The target is a bacterial lumazine-binding protein.

Target sequence: MQALVTLAQSYFDAAYEMDADRFALLFHPVSSVSSAVRAGEDLKVSVTPIETWLAAVRNMKAPKQLGLARHDELLSIDVAKDLALVKLTLQIPPRCFTDLLSCVKVDGTWKIVQKVTLSSTLPIPLSQT

Starting binder sequence: SLEELRRILEIADKLAIRLEKAVDKDPEEVKRILEEAKKYGEEVLDLVYYIWAISGGYSKKEWKLVKKLYKEVR

A model of the two together, with the target as the first chain:
Amino acid sequence: MQALVTLAQSYFDAAYEMDADRFALLFHPVSSVSSAVRAGEDLKVSVTPIETWLAAVRNMKAPKQLGLARHDELLSIDVAKDLALVKLTLQIPPRCFTDLLSCVKVDGTWKIVQKVTLSSTLPIPLSQT
Amino acid sequence: SLEELRRILEIADKLAIRLEKAVDKDPEEVKRILEEAKKYGEEVLDLVYYIWAISGGYSKKEWKLVKKLYKEVR
Repeated sequence: MQALVTLAQSYFDAAYEMDADRFALLFHPVSSVSSAVRAGEDLKVSVTPIETWLAAVRNMKAPKQLGLARHDELLSIDVAKDLALVKLTLQIPPRCFTDLLSCVKVDGTWKIVQKVTLSSTLPIPLSQT
Repeated sequence: SLEELRRILEIADKLAIRLEKAVDKDPEEVKRILEEAKKYGEEVLDLVYYIWAISGGYSKKEWKLVKKLYKEVR
């Protein structure tokens, strides 16, 4: 349980900094990112191999560099022996991302073997930080 | 100001949504979107690219196209 909370915190930090090397430590090499992106009335679902996604992350400007607020939320951790499902949200205004991270404990270390993600738009309050 | 940041992020998100719709079928629209973002300034262009990129789930060809055009426009 504590190791998975630490994994989630490391995941939040890596996303805020767009730190591909930190992400790479969390993902198993066989993993991939499945995302749903709205295309008109249709929801387009596609899959990116983790190495392709990491290469893209490496070249992006970070939310931290842009001074964007963060609102990270760990929603649940379900553990069954060496399997776990981590559900979380993170807010990078104007988007909210809901991520389902399927994790396996390999040689004493938790690794993400699949990320499924969906984004939505959030309004940014005028009167609050 | 928070009001100005909100406006910039809303503009950037609308352009990122257009980019998401265009990237697999209309490279000229991708270029137009990024050029439109640049008219608001480099910060808005960076936000459009960032919002688009963080969603993930694009092919290698799509990533290469958008990255190339982003660098050219920026």

All structures and effects on binding described here are computed, not measured, and reflect how a structure prediction model judges each interface.

## Variant 1: I51V + K60H

The starting binder is the first template, meaning the best design so far, from which each variant is made and against which it is judged. Its Ile51, in helix 3, rests against target Pro94 and Arg95, while Lys60, in helix 4, has no stable partner on the target.

With both changes, predicted affinity increases greatly. Val51 keeps the same neighbors with a smaller side chain, and His60 lies against target Pro49. Binder Ile54 and Ser55 also gain contact with target Ile92 and Phe97, respectively. Trimming position 51 may let helix 3 settle closer, but neither change is tested alone, so the credit cannot be divided. This variant becomes the template.

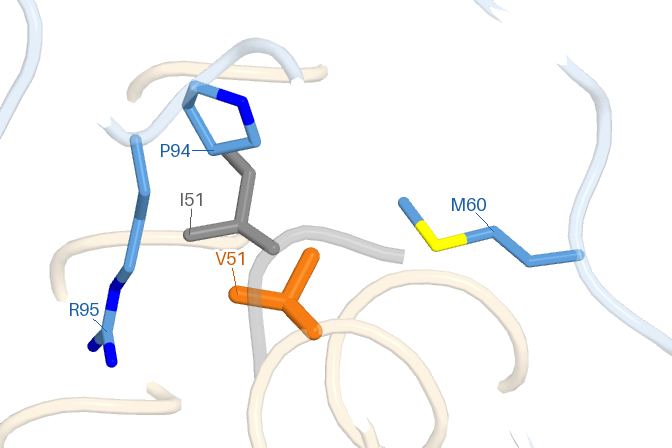
The I51V change near target Met60, Pro94 and Arg95, with the old side chain in gray, the new one in orange and target residues in blue. Only one of the repeated predictions is pictured each time, with dashes for its possible hydrogen bonds; the discussion ignores those that don't recur across predictions.

## Variant 2: A53L

Ala53, in binder helix 3, only grazes Trp53 and Ala56 of a target helix.

The leucine variant is a poorer predicted binder. Leu53 reaches target Met60, but binder Ile54 loses target Met18, and binder Glu20 trades its salt bridge with target Arg95 for one with Lys44. The larger side chain probably nudges the binder out of position, costing more than the added hydrophobic contact returns. Ala53 stays.

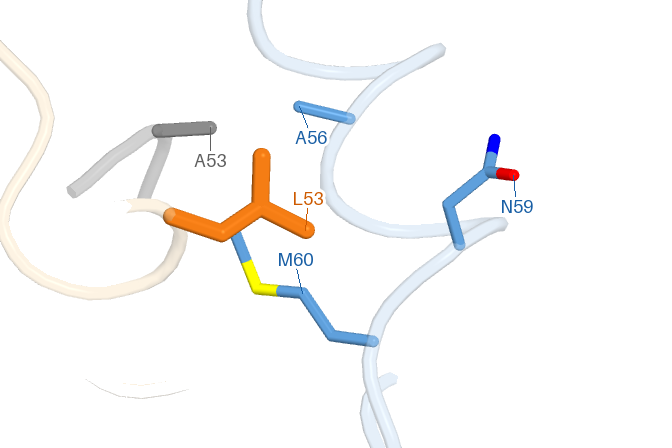
The A53L change beside target Ala56, Asn59 and Met60.

## Variant 3: L2V + Y58F

Leu2, at the start of binder helix 1, makes no lasting target contact. Tyr58, in the loop after helix 3, leans on target Thr48 and hydrogen bonds to it through the backbone.

The predicted effect is negative, and the template is kept. Val2 touches target Ser127, and Phe58 retains the Thr48 contacts while adding a backbone hydrogen bond to target Ser46. However, binder Glu20 switches from target Arg95 to Lys44, and binder Ile54 loses its backbone hydrogen bond to target Trp53. These losses may outweigh the local gains, though either change could be responsible.

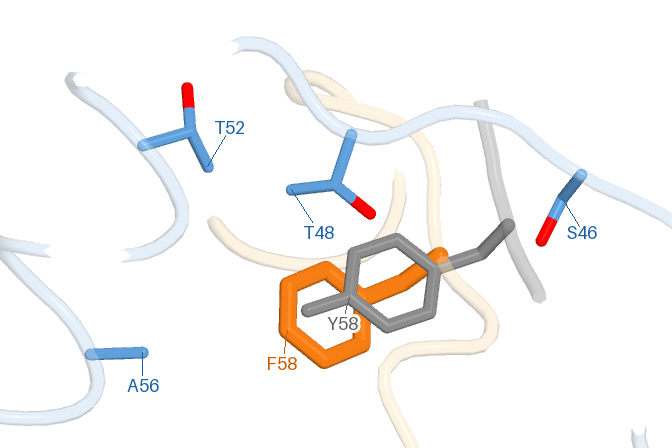
The Y58F change with target Ser46, Thr48, Thr52 and Ala56.

## Variant 4: V51T

Binder Val51 sits against target Pro94 and Arg95. Threonine has nearly the same shape, with a hydroxyl in place of a methyl group.

This variant is predicted to bind more tightly and becomes the template. Thr51 touches the same residues and no new hydrogen bond appears, so the contacts alone do not explain the gain. Plausibly, a small, partly polar side chain is better suited to lie beside a charged arginine.

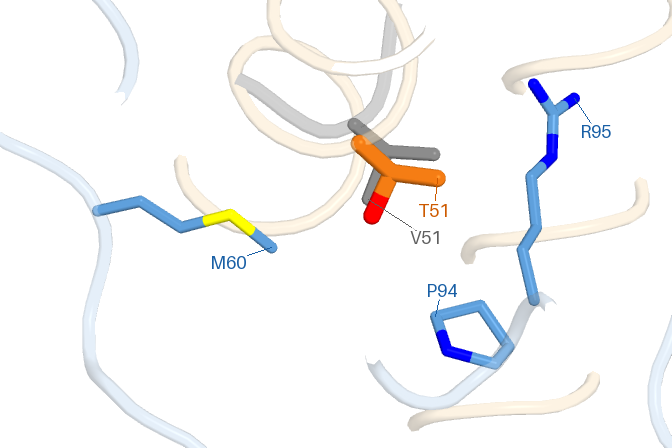
The V51T change next to target Met60, Pro94 and Arg95.

## Variant 5: V23Y + E62Y

Val23, at the end of binder helix 1, and Glu62, in helix 4, each brush target Lys44.

Predicted affinity decreases sharply, and neither change is kept. Tyr23 still only skims Lys44, and Tyr62 finds no regular partner. Binder Lys25 now lies near the like-charged Lys44, and the salt bridge from binder Glu20 to target Arg95 disappears. Removing an acid while bringing in a base probably makes this region less welcoming to the target lysine, although the two changes cannot be separated.

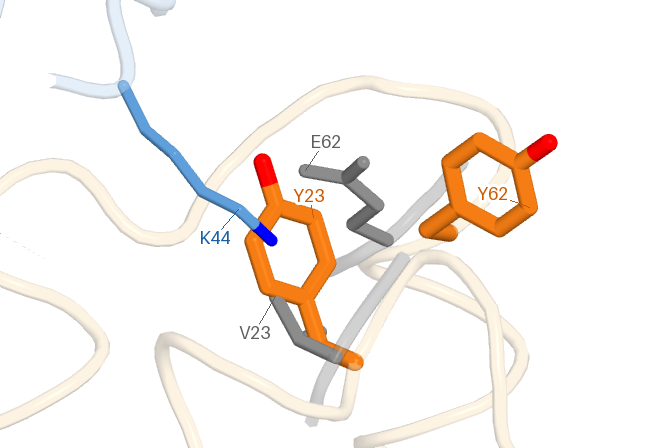
The V23Y and E62Y changes, shown with target Lys44.

## Variant 6: G56H

Gly56, in the binder loop just after helix 3, lightly touches target Ser35 and Thr48.

Histidine here is expected to hurt binding badly. It reaches target Val37, but target Arg95 loses both its salt bridge with binder Glu20 and its hydrogen bond with binder Ser55. Glycine allows close approach and backbone angles that other residues adopt poorly, and this turn may depend on either property. The template keeps Gly56.

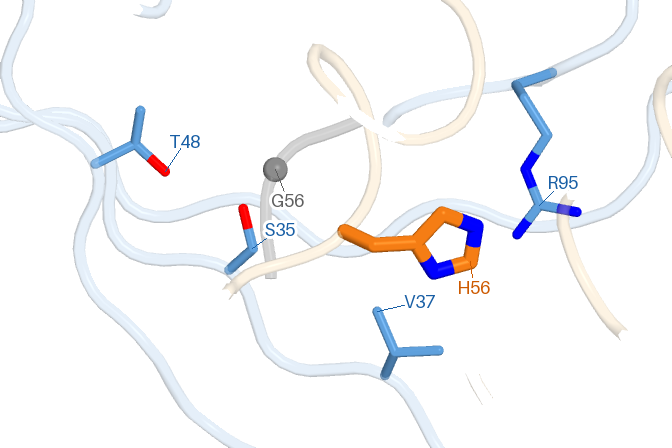
The G56H change among target Ser35, Val37, Thr48 and Arg95.

## Variant 7: D13P + W63N

Asp13, in binder helix 1, forms a salt bridge with target Arg95, hydrogen bonds to Thr121 and lies against Pro94. Trp63, in binder helix 4, rests on target Thr52.

The variant is predicted to bind more weakly and is set aside. The binder shifts on the target, with Pro13 retaining only Pro94 and Asn63 making no consistent contact. Proline cannot replace the carboxylate and tends to distort a helix, while asparagine lacks the broad surface of tryptophan. Either loss could contribute.

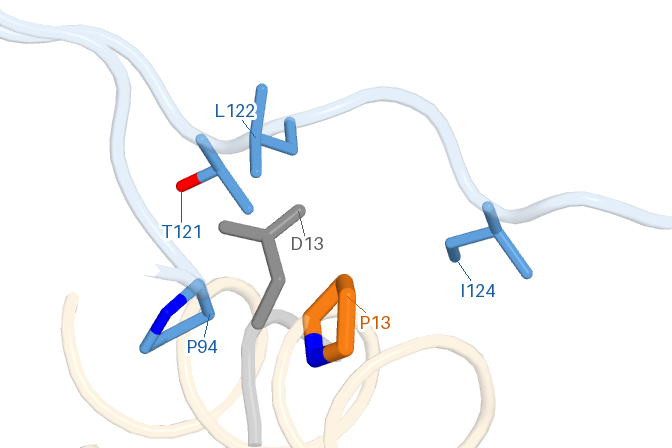
The D13P change near target Pro94, Thr121, Leu122 and Ile124, with the old binder laid onto the new pose.

## Variant 8: R7E

Arg7, in binder helix 1, has no persistent contact with the target.

Reversing its charge leaves predicted affinity essentially unchanged. Glu7 is equally unengaged, and a new contact between binder Leu2 and target Gln128 brings no evident benefit. Position 7 probably faces solvent, where either charge is acceptable. The template stays as it is.

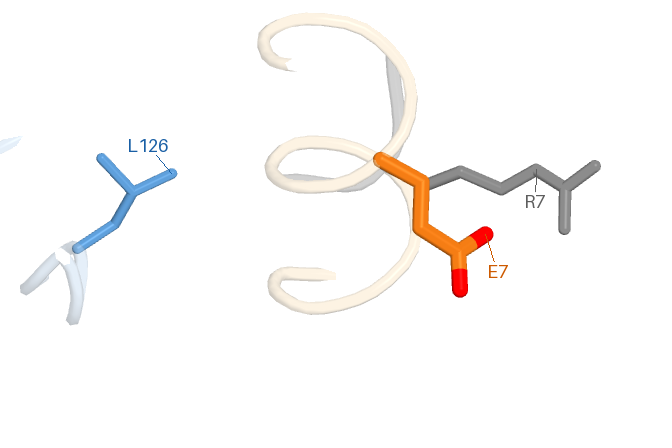
The R7E change, shown with target Leu126.

## Variant 9: E62W

Binder Glu62, in slight contact with target Lys44, is now changed on its own.

The predicted effect is strongly negative. Trp62 finds no stable place on the target. The salt bridge from binder Asp24 to target Lys44 is lost, as is the backbone hydrogen bond from binder Tyr58 to target Thr48. Both aromatic replacements at position 62 accompany large predicted losses, suggesting that its charge or modest bulk matters more than its light contact implies. Glu62 is retained.

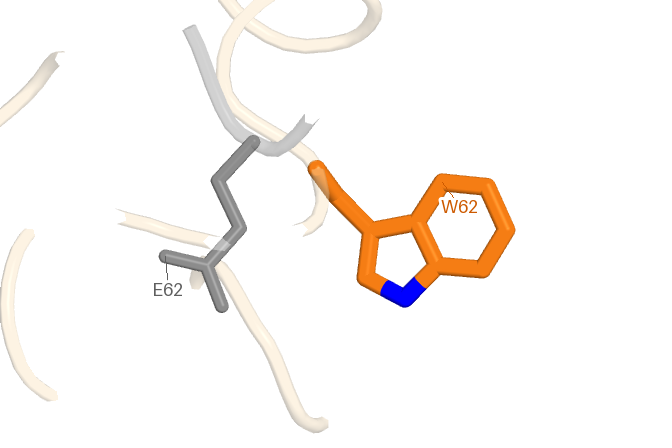
The E62W change, with the old binder laid onto the new pose and no target residue near enough to draw.

## Variant 10: L47E

Leu47 lies in binder helix 3 and does not regularly touch the target.

The predicted effect is neutral, and the change is not adopted. Glu47 just reaches target Pro93 and Pro94, which offer no charged partner. Helix 1 gains contacts with target Leu126 and Ser127, while binder Ile54 loses target Phe97. Position 47 appears peripheral enough to tolerate a charge without profiting from it.

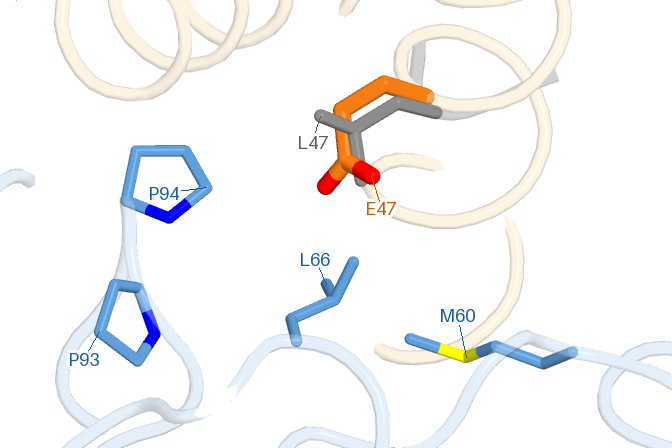
The L47E change near target Met60, Leu66, Pro93 and Pro94.

## Variant 11: L9Y

Leu9, in binder helix 1, covers the target loop residues Pro93 and Pro94.

Tyrosine is expected neither to help nor to hurt. It keeps both prolines and extends to target Ile124, consistent with the way aromatic rings often sit against proline. Meanwhile, binder Ile54 loses target Val57 and binder Tyr50 loses target Asn59. The site seems to accept either large side chain, with gains and losses roughly balanced. Leu9 remains.

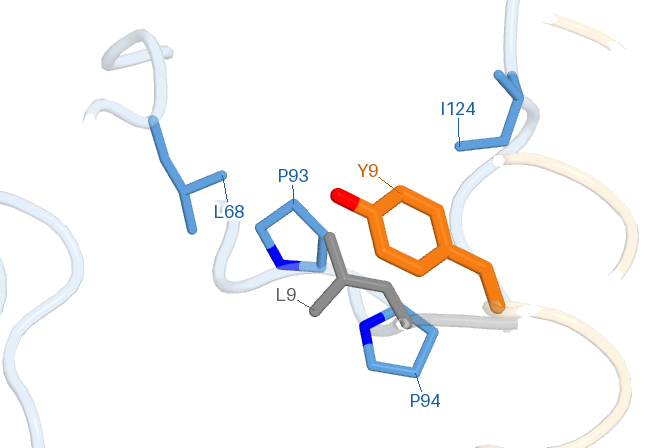
The L9Y change with target Leu68, Pro93, Pro94 and Ile124.

## Variant 12: A16G

Ala16, in binder helix 1 between Asp13 and Glu20, makes only glancing contact with target Arg95.

The glycine variant is a far poorer predicted binder and is discarded. The model cannot place it on the target with confidence, so there are no reliable new contacts to interpret. Alanine favors a helix whereas glycine loosens one, and the change may destabilize the segment that presents both acids to Arg95.

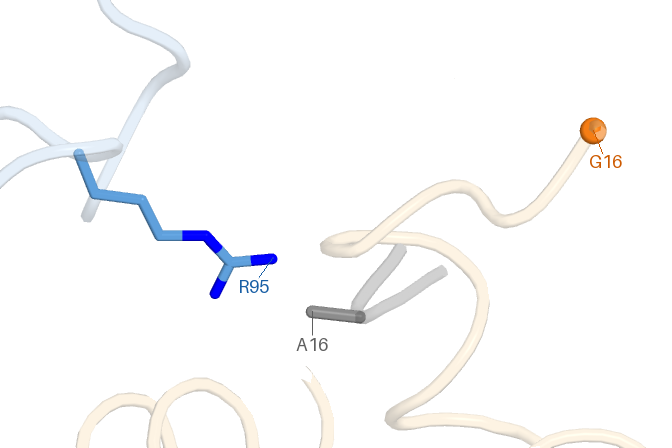
The A16G change near target Arg95, with the variant laid onto the earlier design's pose.

## Variant 13: I54F + Y58H

Ile54, in binder helix 3, occupies a hydrophobic patch formed by target Ala56, Val57, Met60, Ile92 and Phe97, and makes a backbone hydrogen bond to target Trp53. Binder Tyr58 both packs against and hydrogen bonds to target Thr48.

Predicted affinity falls steeply, so the template stands. Phe54 keeps most of the patch and adds packing against target Met18 and Trp53. His58 preserves the backbone bond to Thr48 but no longer packs there. The contacts do not clearly account for so large a drop. The phenyl ring may crowd the patch, or the tyrosine may be missed.

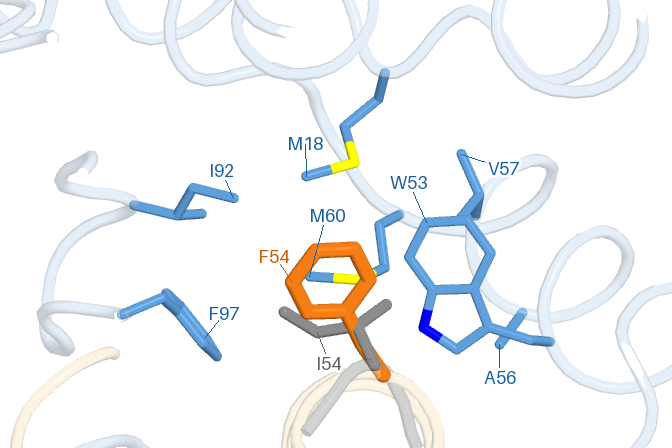
The I54F change among target Met18, Trp53, Ala56, Val57, Met60, Ile92 and Phe97.

## Variant 14: G56S

Binder Gly56, which skims target Ser35 and Thr48, is replaced this time by a small residue.

The variant is predicted to bind far more weakly, and the model finds no trustworthy arrangement for the complex. Since serine and histidine both bring large predicted losses, the loop probably needs the backbone freedom of glycine or has no room for a side chain. Gly56 is again kept.

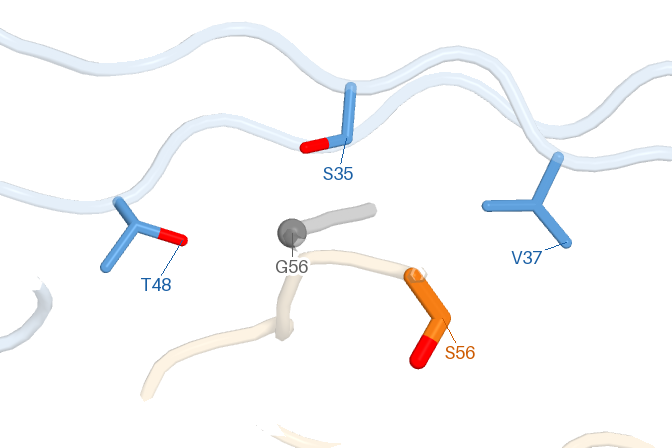
The G56S change beside target Ser35, Val37 and Thr48.

## Variant 15: R7M

Binder Arg7, which does not engage the target, is exchanged for an uncharged side chain.

Predicted affinity holds about level, and the template is unchanged. Met7 makes no lasting target contact either. With basic, acidic and hydrophobic residues all faring alike, this position appears to lie outside the working interface.

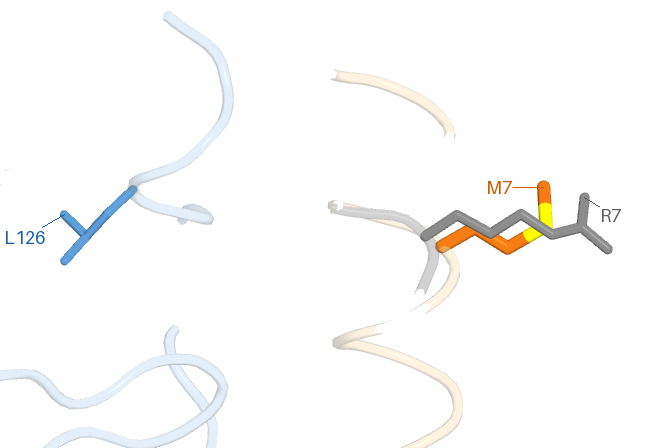
The R7M change, shown with target Leu126.

## Variant 16: T51F

Binder Thr51 lies against target Pro94 and Arg95.

Phenylalanine has a large negative predicted effect. Phe51 leaves Pro94, contacts target Ile92 and Arg95, and makes a backbone hydrogen bond to the latter. The binder moves, and its Leu9 comes away from target Pro93 and Pro94. The ring is probably too large for this site, which agrees with the favorable predictions for valine and threonine. Thr51 stays.

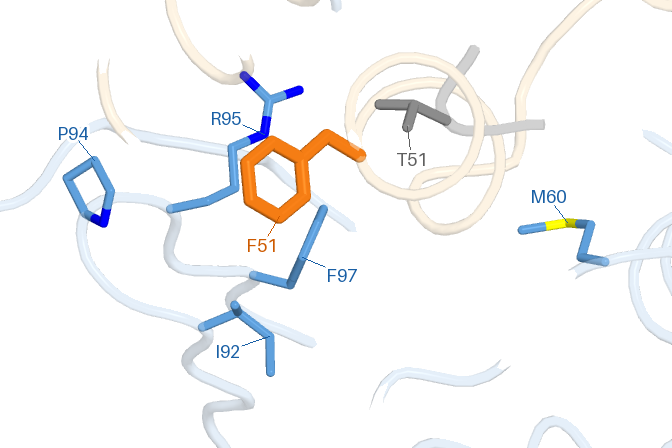
The T51F change with target Met60, Ile92, Pro94, Arg95 and Phe97.

## Variant 17: D13S

Binder Asp13 pairs with target Arg95, hydrogen bonds to Thr121 and touches Pro94. Here it is changed alone.

Predicted affinity decreases greatly, and the change is rejected. Ser13 keeps Pro94 and hydrogen bonds to the backbone of target Leu122, but the links to Arg95 and Thr121 are gone. Binder Leu9 also leaves the target prolines, and binder Asp24 loses its salt bridge with target Lys44. The carboxylate likely anchors helix 1 in a way that a neutral hydrogen bond cannot, consistent with the predicted loss in the proline variant.

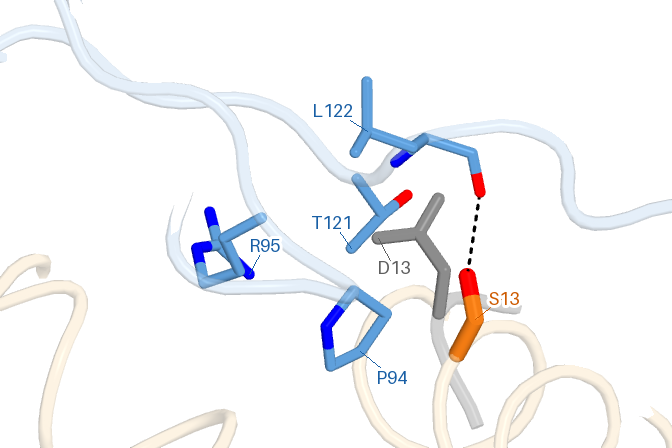
The D13S change near target Pro94, Arg95, Thr121 and Leu122.

## Variant 18: I54V

Binder Ile54 contacts target Ala56, Val57, Met60, Ile92 and Phe97, with a backbone hydrogen bond to Trp53. Valine is shorter by one carbon.

The variant is a better predicted binder and becomes the template. Val54 keeps Val57, Met60 and the backbone bond, gives up Ala56, Ile92 and Phe97, and gains target Met18. A smaller side chain may seat helix 3 more comfortably, which also fits the poor prediction for the variant carrying Phe54. Touching more residues need not mean a better fit.

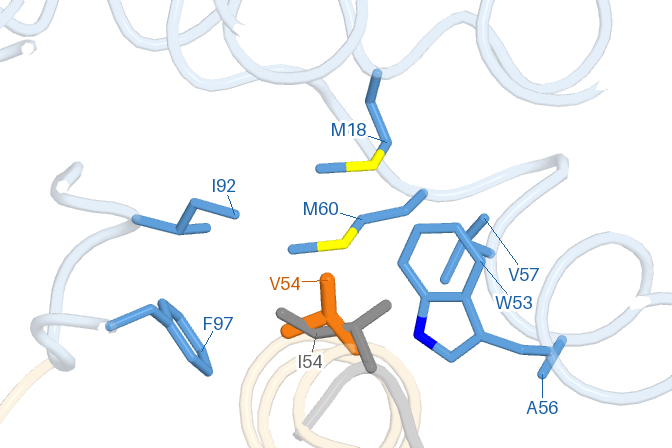
The I54V change among target Met18, Trp53, Ala56, Val57, Met60, Ile92 and Phe97.

## Variant 19: I17V

Ile17, in binder helix 1, is in marginal contact with target Arg95 and Thr121.

Shortening it makes no appreciable difference to predicted affinity. Val17 still grazes Arg95 but no longer reaches Thr121. The removed carbon probably contributes little at this edge of the interface, and the template keeps Ile17.

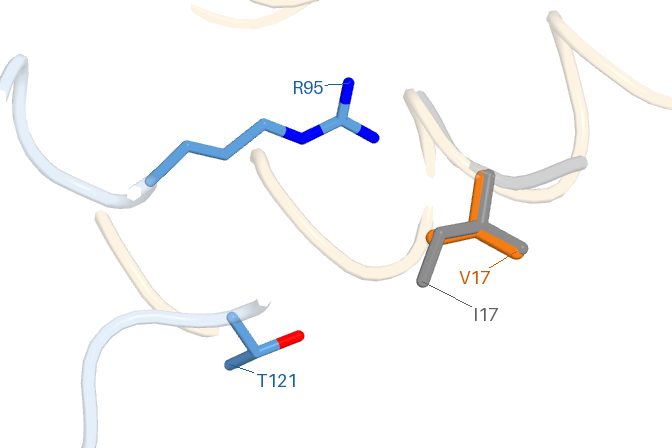
The I17V change beside target Arg95 and Thr121.

## What the target favors

The best design overall is variant 18, which carries I51T + I54V + K60H. It is a far better predicted binder than the starting design, and its interface is modelled with confidence.

Final binder sequence: SLEELRRILEIADKLAIRLEKAVDKDPEEVKRILEEAKKYGEEVLDLVYYTWAVSGGYSHKEWKLVKKLYKEVR

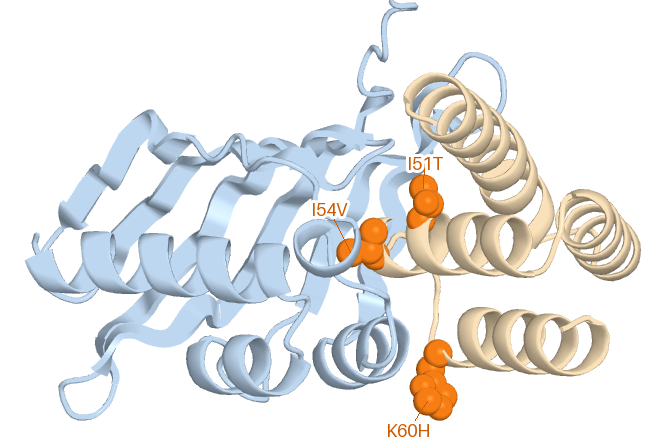
The whole final complex, with the target in pale blue, the binder in pale orange and the side chains that differ from the start as orange spheres.

The predictions favor a polar network around target Arg95, with salt bridges from binder Asp13 and Glu20 and a hydrogen bond from Ser55. Asp13 has the most direct support, while the Glu20 bridge is lost in several poorer predicted binders. Alanine at binder position 16 probably steadies the helix between these acids. Near target Lys44, the favored designs keep binder Asp24 and Glu62.

In binder helix 3, compact side chains fare best: threonine at 51 against target Pro94 and Arg95, alanine at 53 beside target Ala56, and valine at 54 against target Met18, Val57 and Met60. The following loop favors glycine at 56, with the backbone of Gly57 and Tyr58 hydrogen bonding to target Ser35 or Thr48. Larger binder residues lie around this center, with leucine or tyrosine at 9 over target Pro93 and Pro94, and His60 and Trp63 at target Thr52, although the separate contributions of those last two are untested. Binder positions 7, 17 and 47 tolerate the changes tried.

The predictions argue against removing the acid at binder position 13, placing glycine at 16, adding a side chain at 56, or putting an aromatic ring at 62. They also disfavor extra bulk at 51, 53 and probably 54, where the new contacts of a larger residue do not appear to make up for a poorer fit.